Client: The target is a PIN domain-containing protein from Verrucomicrobiales.

Target sequence: MFVILDTNHYREMLLGTPLGDGLTARMQEREADVFTSIVTVQEITQGWTSEINRRKSGRDQIKAYAQFENAIHDFADITILPFDQEAAEEFHRLEKLRIRIGTMDLKIAAIASSHDALLLSRNLVDFQQVPGLRVENWLD

Starting minibinder: MSAFEKVKEIIETEAKGMARAAYERFYQGVRRKGLEDDEDLLEEFFEIAKKPPEEAIREAVELYRRIQ

Backbone model:
Amino acid sequence: MFVILDTNHYREMLLGTPLGDGLTARMQEREADVFTSIVTVQEITQGWTSEINRRKSGRDQIKAYAQFENAIHDFADITILPFDQEAAEEFHRLEKLRIRIGTMDLKIAAIASSHDALLLSRNLVDFQQVPGLRVENWLD
Amino acid sequence: MSAFEKVKEIIETEAKGMARAAYERFYQGVRRKGLEDDEDLLEEFFEIAKKPPEEAIREAVELYRRIQ
């Protein structure tokens, strides 16, 4: 089965936390083929640039830059789904339904729906508002 | 046409959706690693691309991971 990780699921898997180990075991048990979206990549990248900017310029940024570099290399280990023509068309369709979730989450939903894939997210309350979207929480 | 150029042609003419995403990542990975002339690797891809979509996607993702 094809699954798409949101930011929380991707981070837990990547960091190998106890929750991430449980997620990985569940993926193996379900024989899941694992993807993420370019929007998740965007969110993670923005998070690291913000962390760098919170630090005093210079030596206090060495660790944050190293972590950002590691994050860039880690993206090579997962297949990243694009925000393509089909996703953009689905996004506009969903916009017209006036679903009250954030724009980035709506883009993630559009990517997942355009592939008829299972989205993994803790944010079931928001994503369950999207008609036809399959969403589950495999972290909790 | 080289074997590597044929990979790109398959992507552009036959692949859609998740298969296209997985194949494109493989293509770019081959370029980054300088593996364009690895004929055994490219033959593995050609055999994968003949399979039903769900199997082809999974195996292309695994093949990409092997060349990282």

Consultant: All structures and outcomes here are computed, and none is confirmed by experiment.

Client: Is binding gained or reduced with the binder changes M to L at position 18, R to H at 25 and Y to F at 64?

Consultant: Gained, by a large predicted margin, so this variant becomes the reference. The start has no reliable placement on the target. Now L18 nestles against target F2, F35, L81 and H115, a largely hydrophobic patch. H25 hydrogen-bonds to the target backbone at A76, I78 and T79, and F64 rests on target D77. This variant alone cannot divide the credit.

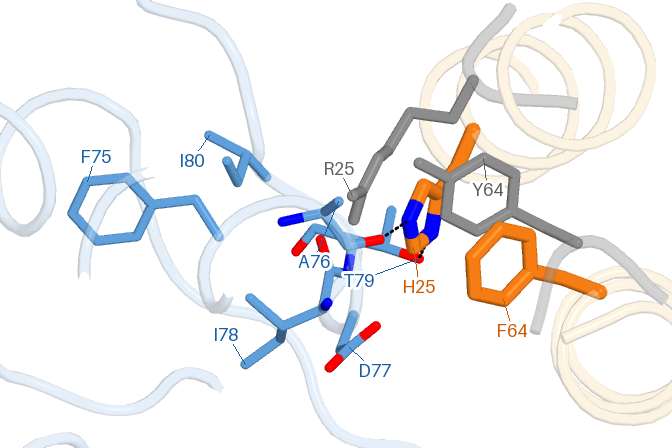
R to H at position 25 and Y to F at 64 near target A76 to T79, with old side chains gray, new ones orange and target residues blue. Here and below, any dashes link polar atoms that lie close in one sampled model; a bond that most other predictions lack is treated as absent in the text.

Client: I'm curious whether L to T at position 18 holds the target more firmly than the reference does.

Consultant: No, far less firmly, the prediction says, and the binder loses its defined position. Threonine is shorter and partly polar, so it probably cannot fill the patch leucine covers.

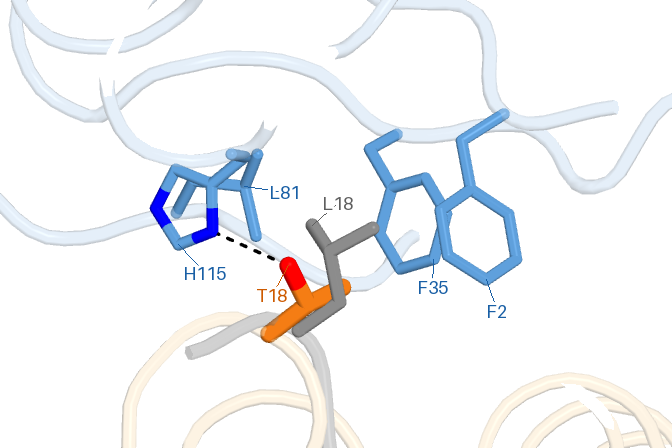
L to T at position 18, with target F2, F35, L81 and H115.

Client: Should I prioritize A to G at position 22?

Consultant: No, predicted binding falls sharply. Both residues only graze target T79, so the contacts don't explain it. Glycine may destabilize the binder's second helix, which carries L18 and H25.

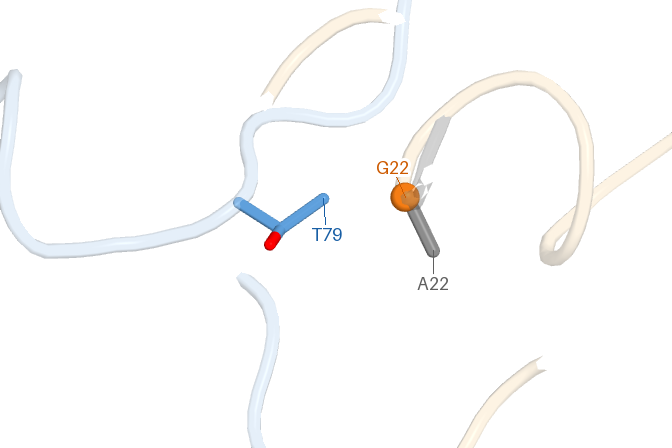
A to G at position 22, with target T79.

Client: Does I to H at position 57 outperform the reference?

Consultant: No, it is predicted to underperform badly, with no dependable pose. I57, on the fourth helix, lies against target F2, and a polar ring likely suits that greasy contact poorly.

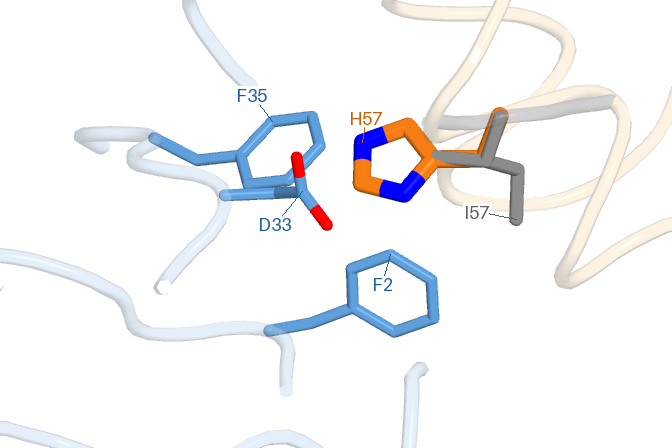
I to H at position 57, overlaid on the reference pose, with target F2, D33 and F35.

Client: Is binding gained or reduced with H to R at position 25?

Consultant: Greatly reduced in the prediction. Restoring arginine leaves no credible complex, so histidine matters to the first variant's gain. Its compact ring seems to fit the backbone around target T79 as a long, charged chain cannot.

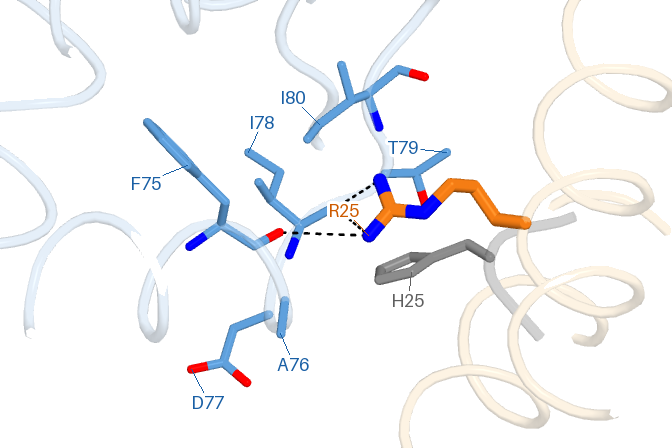
H to R at position 25, with target F75 to I80.

Client: Would E to L at position 54 grip the target more firmly?

Consultant: No, the modelled grip is weaker. Both residues lean on target F2, and binder H25 even adds a contact with target D77, so the contacts leave the loss unexplained.

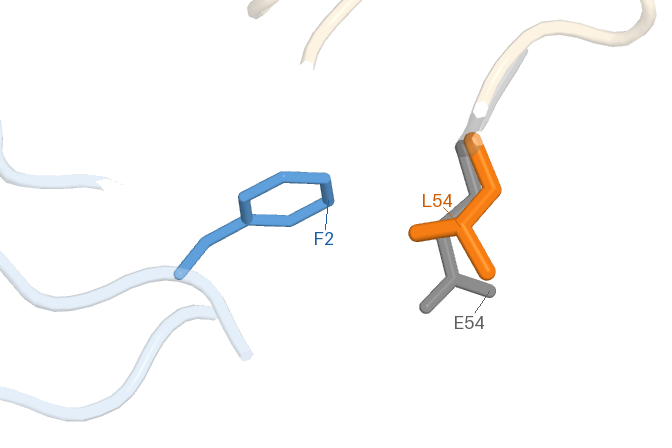
E to L at position 54, with target F2.

Client: Is A to K at position 22 worth prioritizing?

Consultant: No, expected binding drops steeply, and the pose becomes uncertain. Alanine sits just beside target T79, where there may be too little room for lysine.

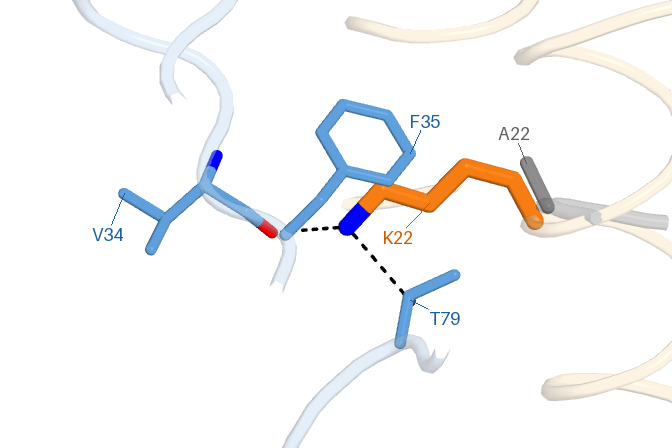
A to K at position 22, with target V34, F35 and T79.

Client: Is it fair to say F to I at position 64 beats the reference?

Consultant: Yes, it is predicted to bind better and becomes the reference. The ring's contact with target D77 gives way to a light touch on T79. Binder Q68 gains a hydrogen bond to the backbone of target A76, while H25 loses its bond to target I78. The smaller side chain may let the binder's tail settle closer.

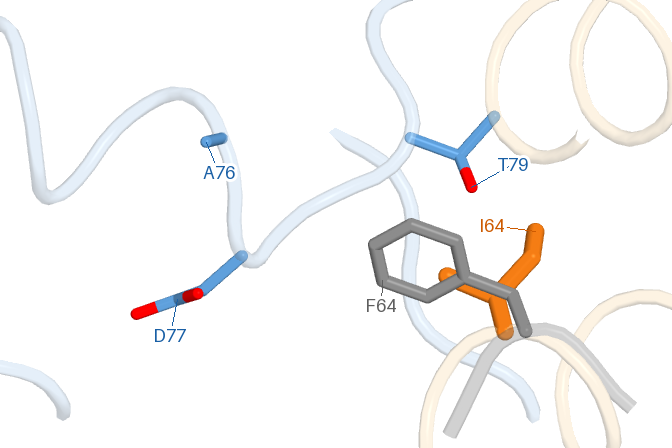
F to I at position 64, with target A76, D77 and T79.

Client: Does V to Q at position 61 gain or lose binding?

Consultant: It gains a great deal, as modelled, and is carried forward as the reference. Valine only brushes target D33 and F35, whereas glutamine hydrogen-bonds to target T79 and the backbone of V34. Its amide, both donor and acceptor, appears well suited to linking these strand and loop positions. Binder R58 also picks up a salt bridge and a backbone hydrogen bond with target E31.

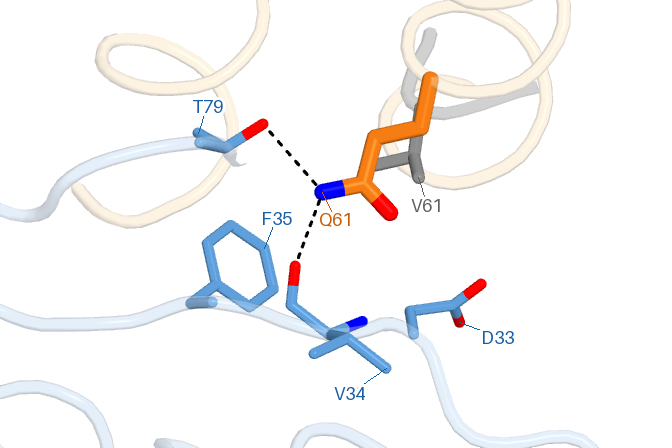
V to Q at position 61, with target D33, V34, F35 and T79.

Client: I wonder whether F to L at position 4, Q to K at 61 and Q to R at 68 together hold the target more firmly.

Consultant: No, much less firmly, by prediction. Position 4 makes no lasting target contact either way. K61 retains hydrogen bonds to target V34 and T79, and R68 trades the bond to target A76 for a salt bridge with D77. However, binder R58 loses its salt bridge with target E31 and its packing against D33. That may contribute, but no single change can be blamed.

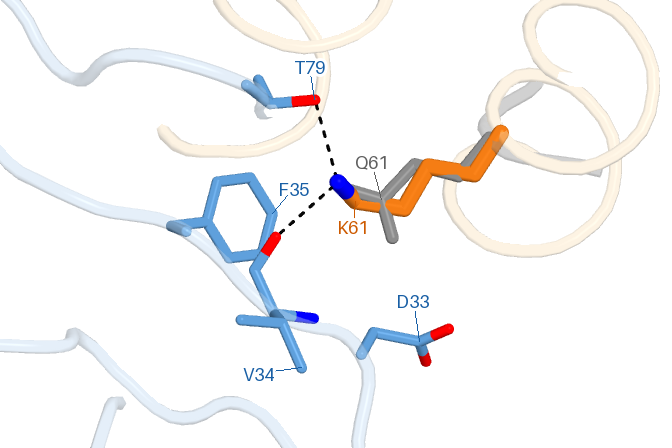
Q to K at position 61, with target D33, V34, F35 and T79.

Client: Should I prioritize combining G to A at position 17, A to S at 21 and E to L at 54?

Consultant: No, computed binding falls heavily, with no trustworthy placement. In the reference, G17 skims target H115 and A21 skims T79 to P82, so added bulk might crowd either spot. Leucine at 54 is already unfavorable alone, and the three effects cannot be separated.

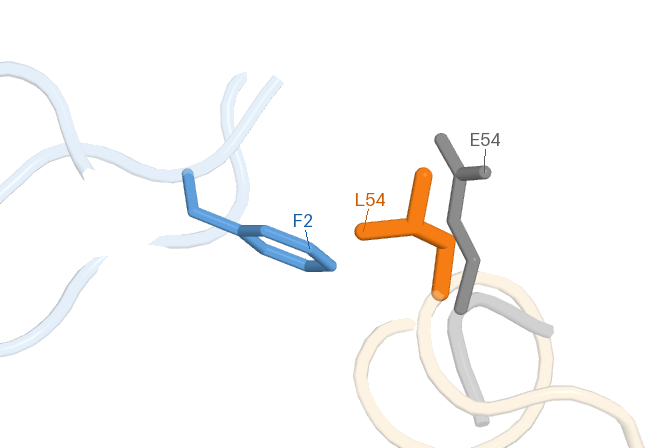
E to L at position 54, overlaid on the reference pose, with target F2.

Client: Does E to R at position 54 outperform the reference?

Consultant: No, predicted performance is on par, and the reference stays. Arginine lies against target F2 as glutamate does. Since either charge works and leucine does worse, this site may prefer a long side chain with a water-friendly tip.

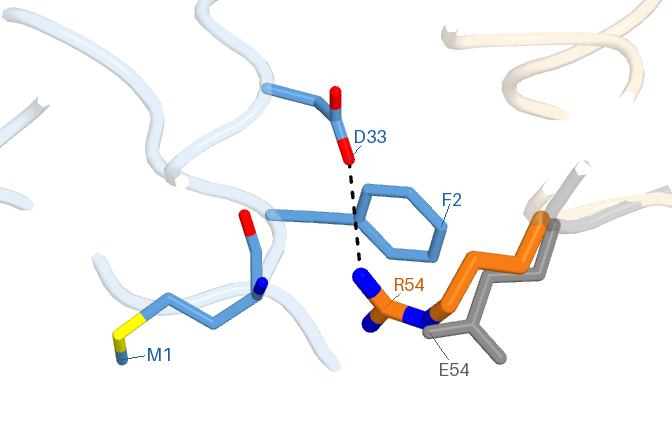
E to R at position 54, with target M1, F2 and D33.

Client: Is binding gained or reduced with A to L at position 21, R to M at 32 and Q to D at 61?

Consultant: Strongly reduced, in a prediction that yields no settled pose. Leucine could crowd target T79 to P82, methionine replaces an arginine resting on target A76, and aspartate lacks glutamine's reach and brings negative charge near target D33. Any of these could be responsible.

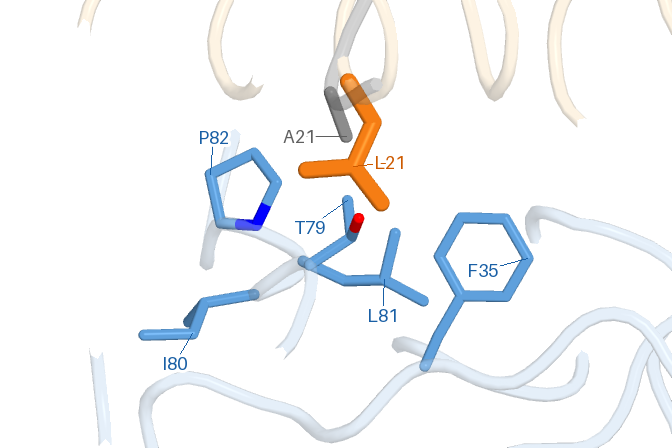
A to L at position 21, overlaid on the reference pose, with target F35 and T79 to P82.

Client: Would R to Y at position 58 leave the target more firmly bound?

Consultant: No, less firmly, according to the prediction. Arginine forms salt bridges with target E31 and D33 and hydrogen-bonds to the E31 backbone. Tyrosine only grazes D33, and a new contact between binder I57 and target D33 apparently cannot replace that charge pairing.

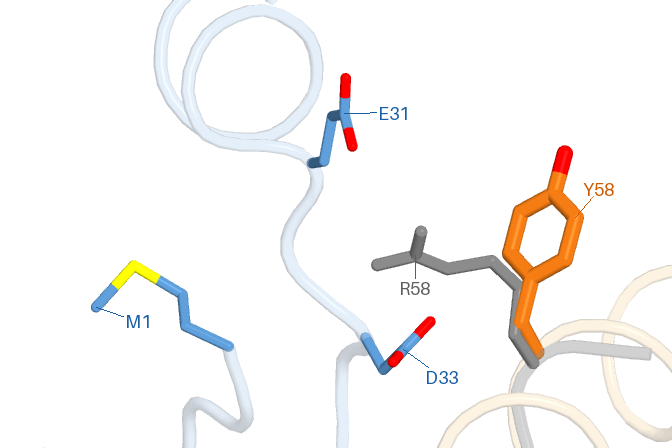
R to Y at position 58, with target M1, E31 and D33.

Client: Should a variant with L to A at position 18, A to E at 21 and H to Y at 25 be a priority?

Consultant: No, expected binding is far lower, and no clear complex emerges. Alanine shrinks the hydrophobic anchor, glutamate puts charge near target L81, and tyrosine probably cannot reproduce histidine's bonds to target A76 and T79. Their separate costs are unknown.

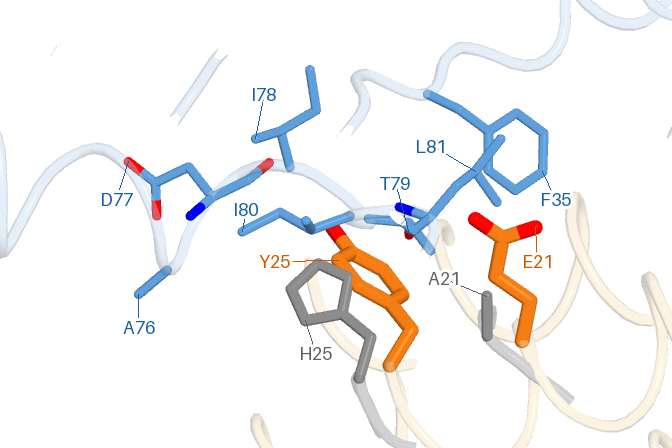
H to Y at position 25 and A to E at 21, overlaid on the reference pose, with target F35 and A76 to L81.

Client: Do H to Q at position 25, R to Q at 31 and Q to V at 61 together beat the reference?

Consultant: No, they are predicted to fall far short, with the placement unresolved. Binder R31 has no persistent target contact, but H25 and Q61 both hydrogen-bond to target T79. Valine cannot do that and already ranks well below glutamine at 61, so this says little about glutamine at 25 alone.

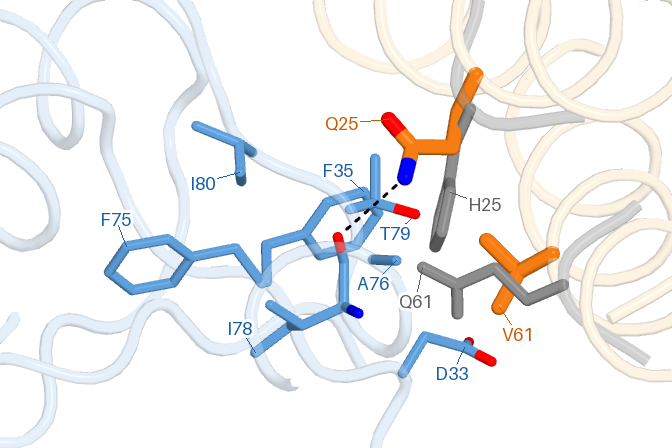
H to Q at position 25 and Q to V at 61, with target D33, F35, A76, I78 and T79.

Client: Is binding gained or reduced with R to L at position 58?

Consultant: Markedly reduced, as computed. Leucine still sits against target D33 but makes neither salt bridge nor the backbone hydrogen bond. As with tyrosine, the likely problem is an uncharged side chain facing two acids.

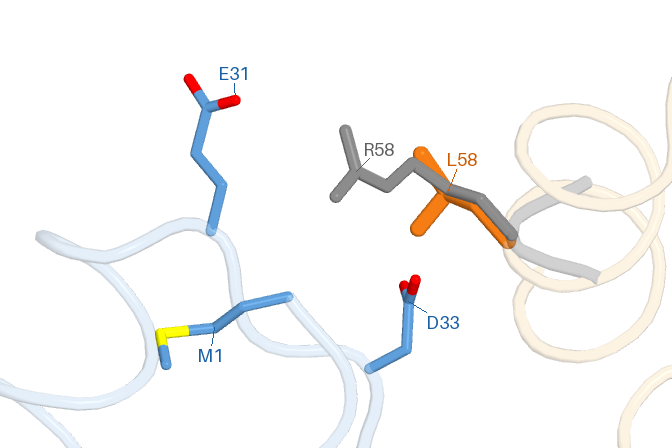
R to L at position 58, with target M1, E31 and D33.

Client: Which design comes out best overall?

Consultant: The one carrying L18, H25, Q61 and I64, which has a confidently modelled interface and far better predicted binding than the start.

Final minibinder: MSAFEKVKEIIETEAKGLARAAYEHFYQGVRRKGLEDDEDLLEEFFEIAKKPPEEAIREAQELIRRIQ

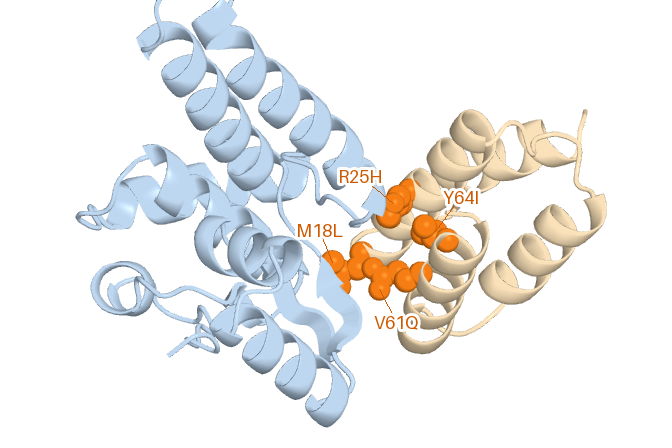
The final complex, with the target pale blue, the binder pale orange and side chains that differ from the start as orange spheres.

Client: What does this target want from a binder?

Consultant: The predictions favor hydrophobic side chains on the target patch around F2 and F35, supplied by binder L18 and I57. They favor hydrogen bonders beside it: histidine at 25 for target A76 and T79, and glutamine at 61 for target V34 and T79. Arginine at 58 matches the acidic target E31 and D33. Binder R32 and Q68 add contacts around target A76 and D77, though neither is changed alone. Alanine is preferred at 22, isoleucine beats phenylalanine at 64, and 54 accepts glutamate or arginine.

The predictions argue against polar replacements at 18 or 57, glycine or lysine at 22, arginine at 25, leucine at 54 and uncharged residues at 58. Keeping 17 and 21 small also looks prudent, though that evidence comes only from combined changes.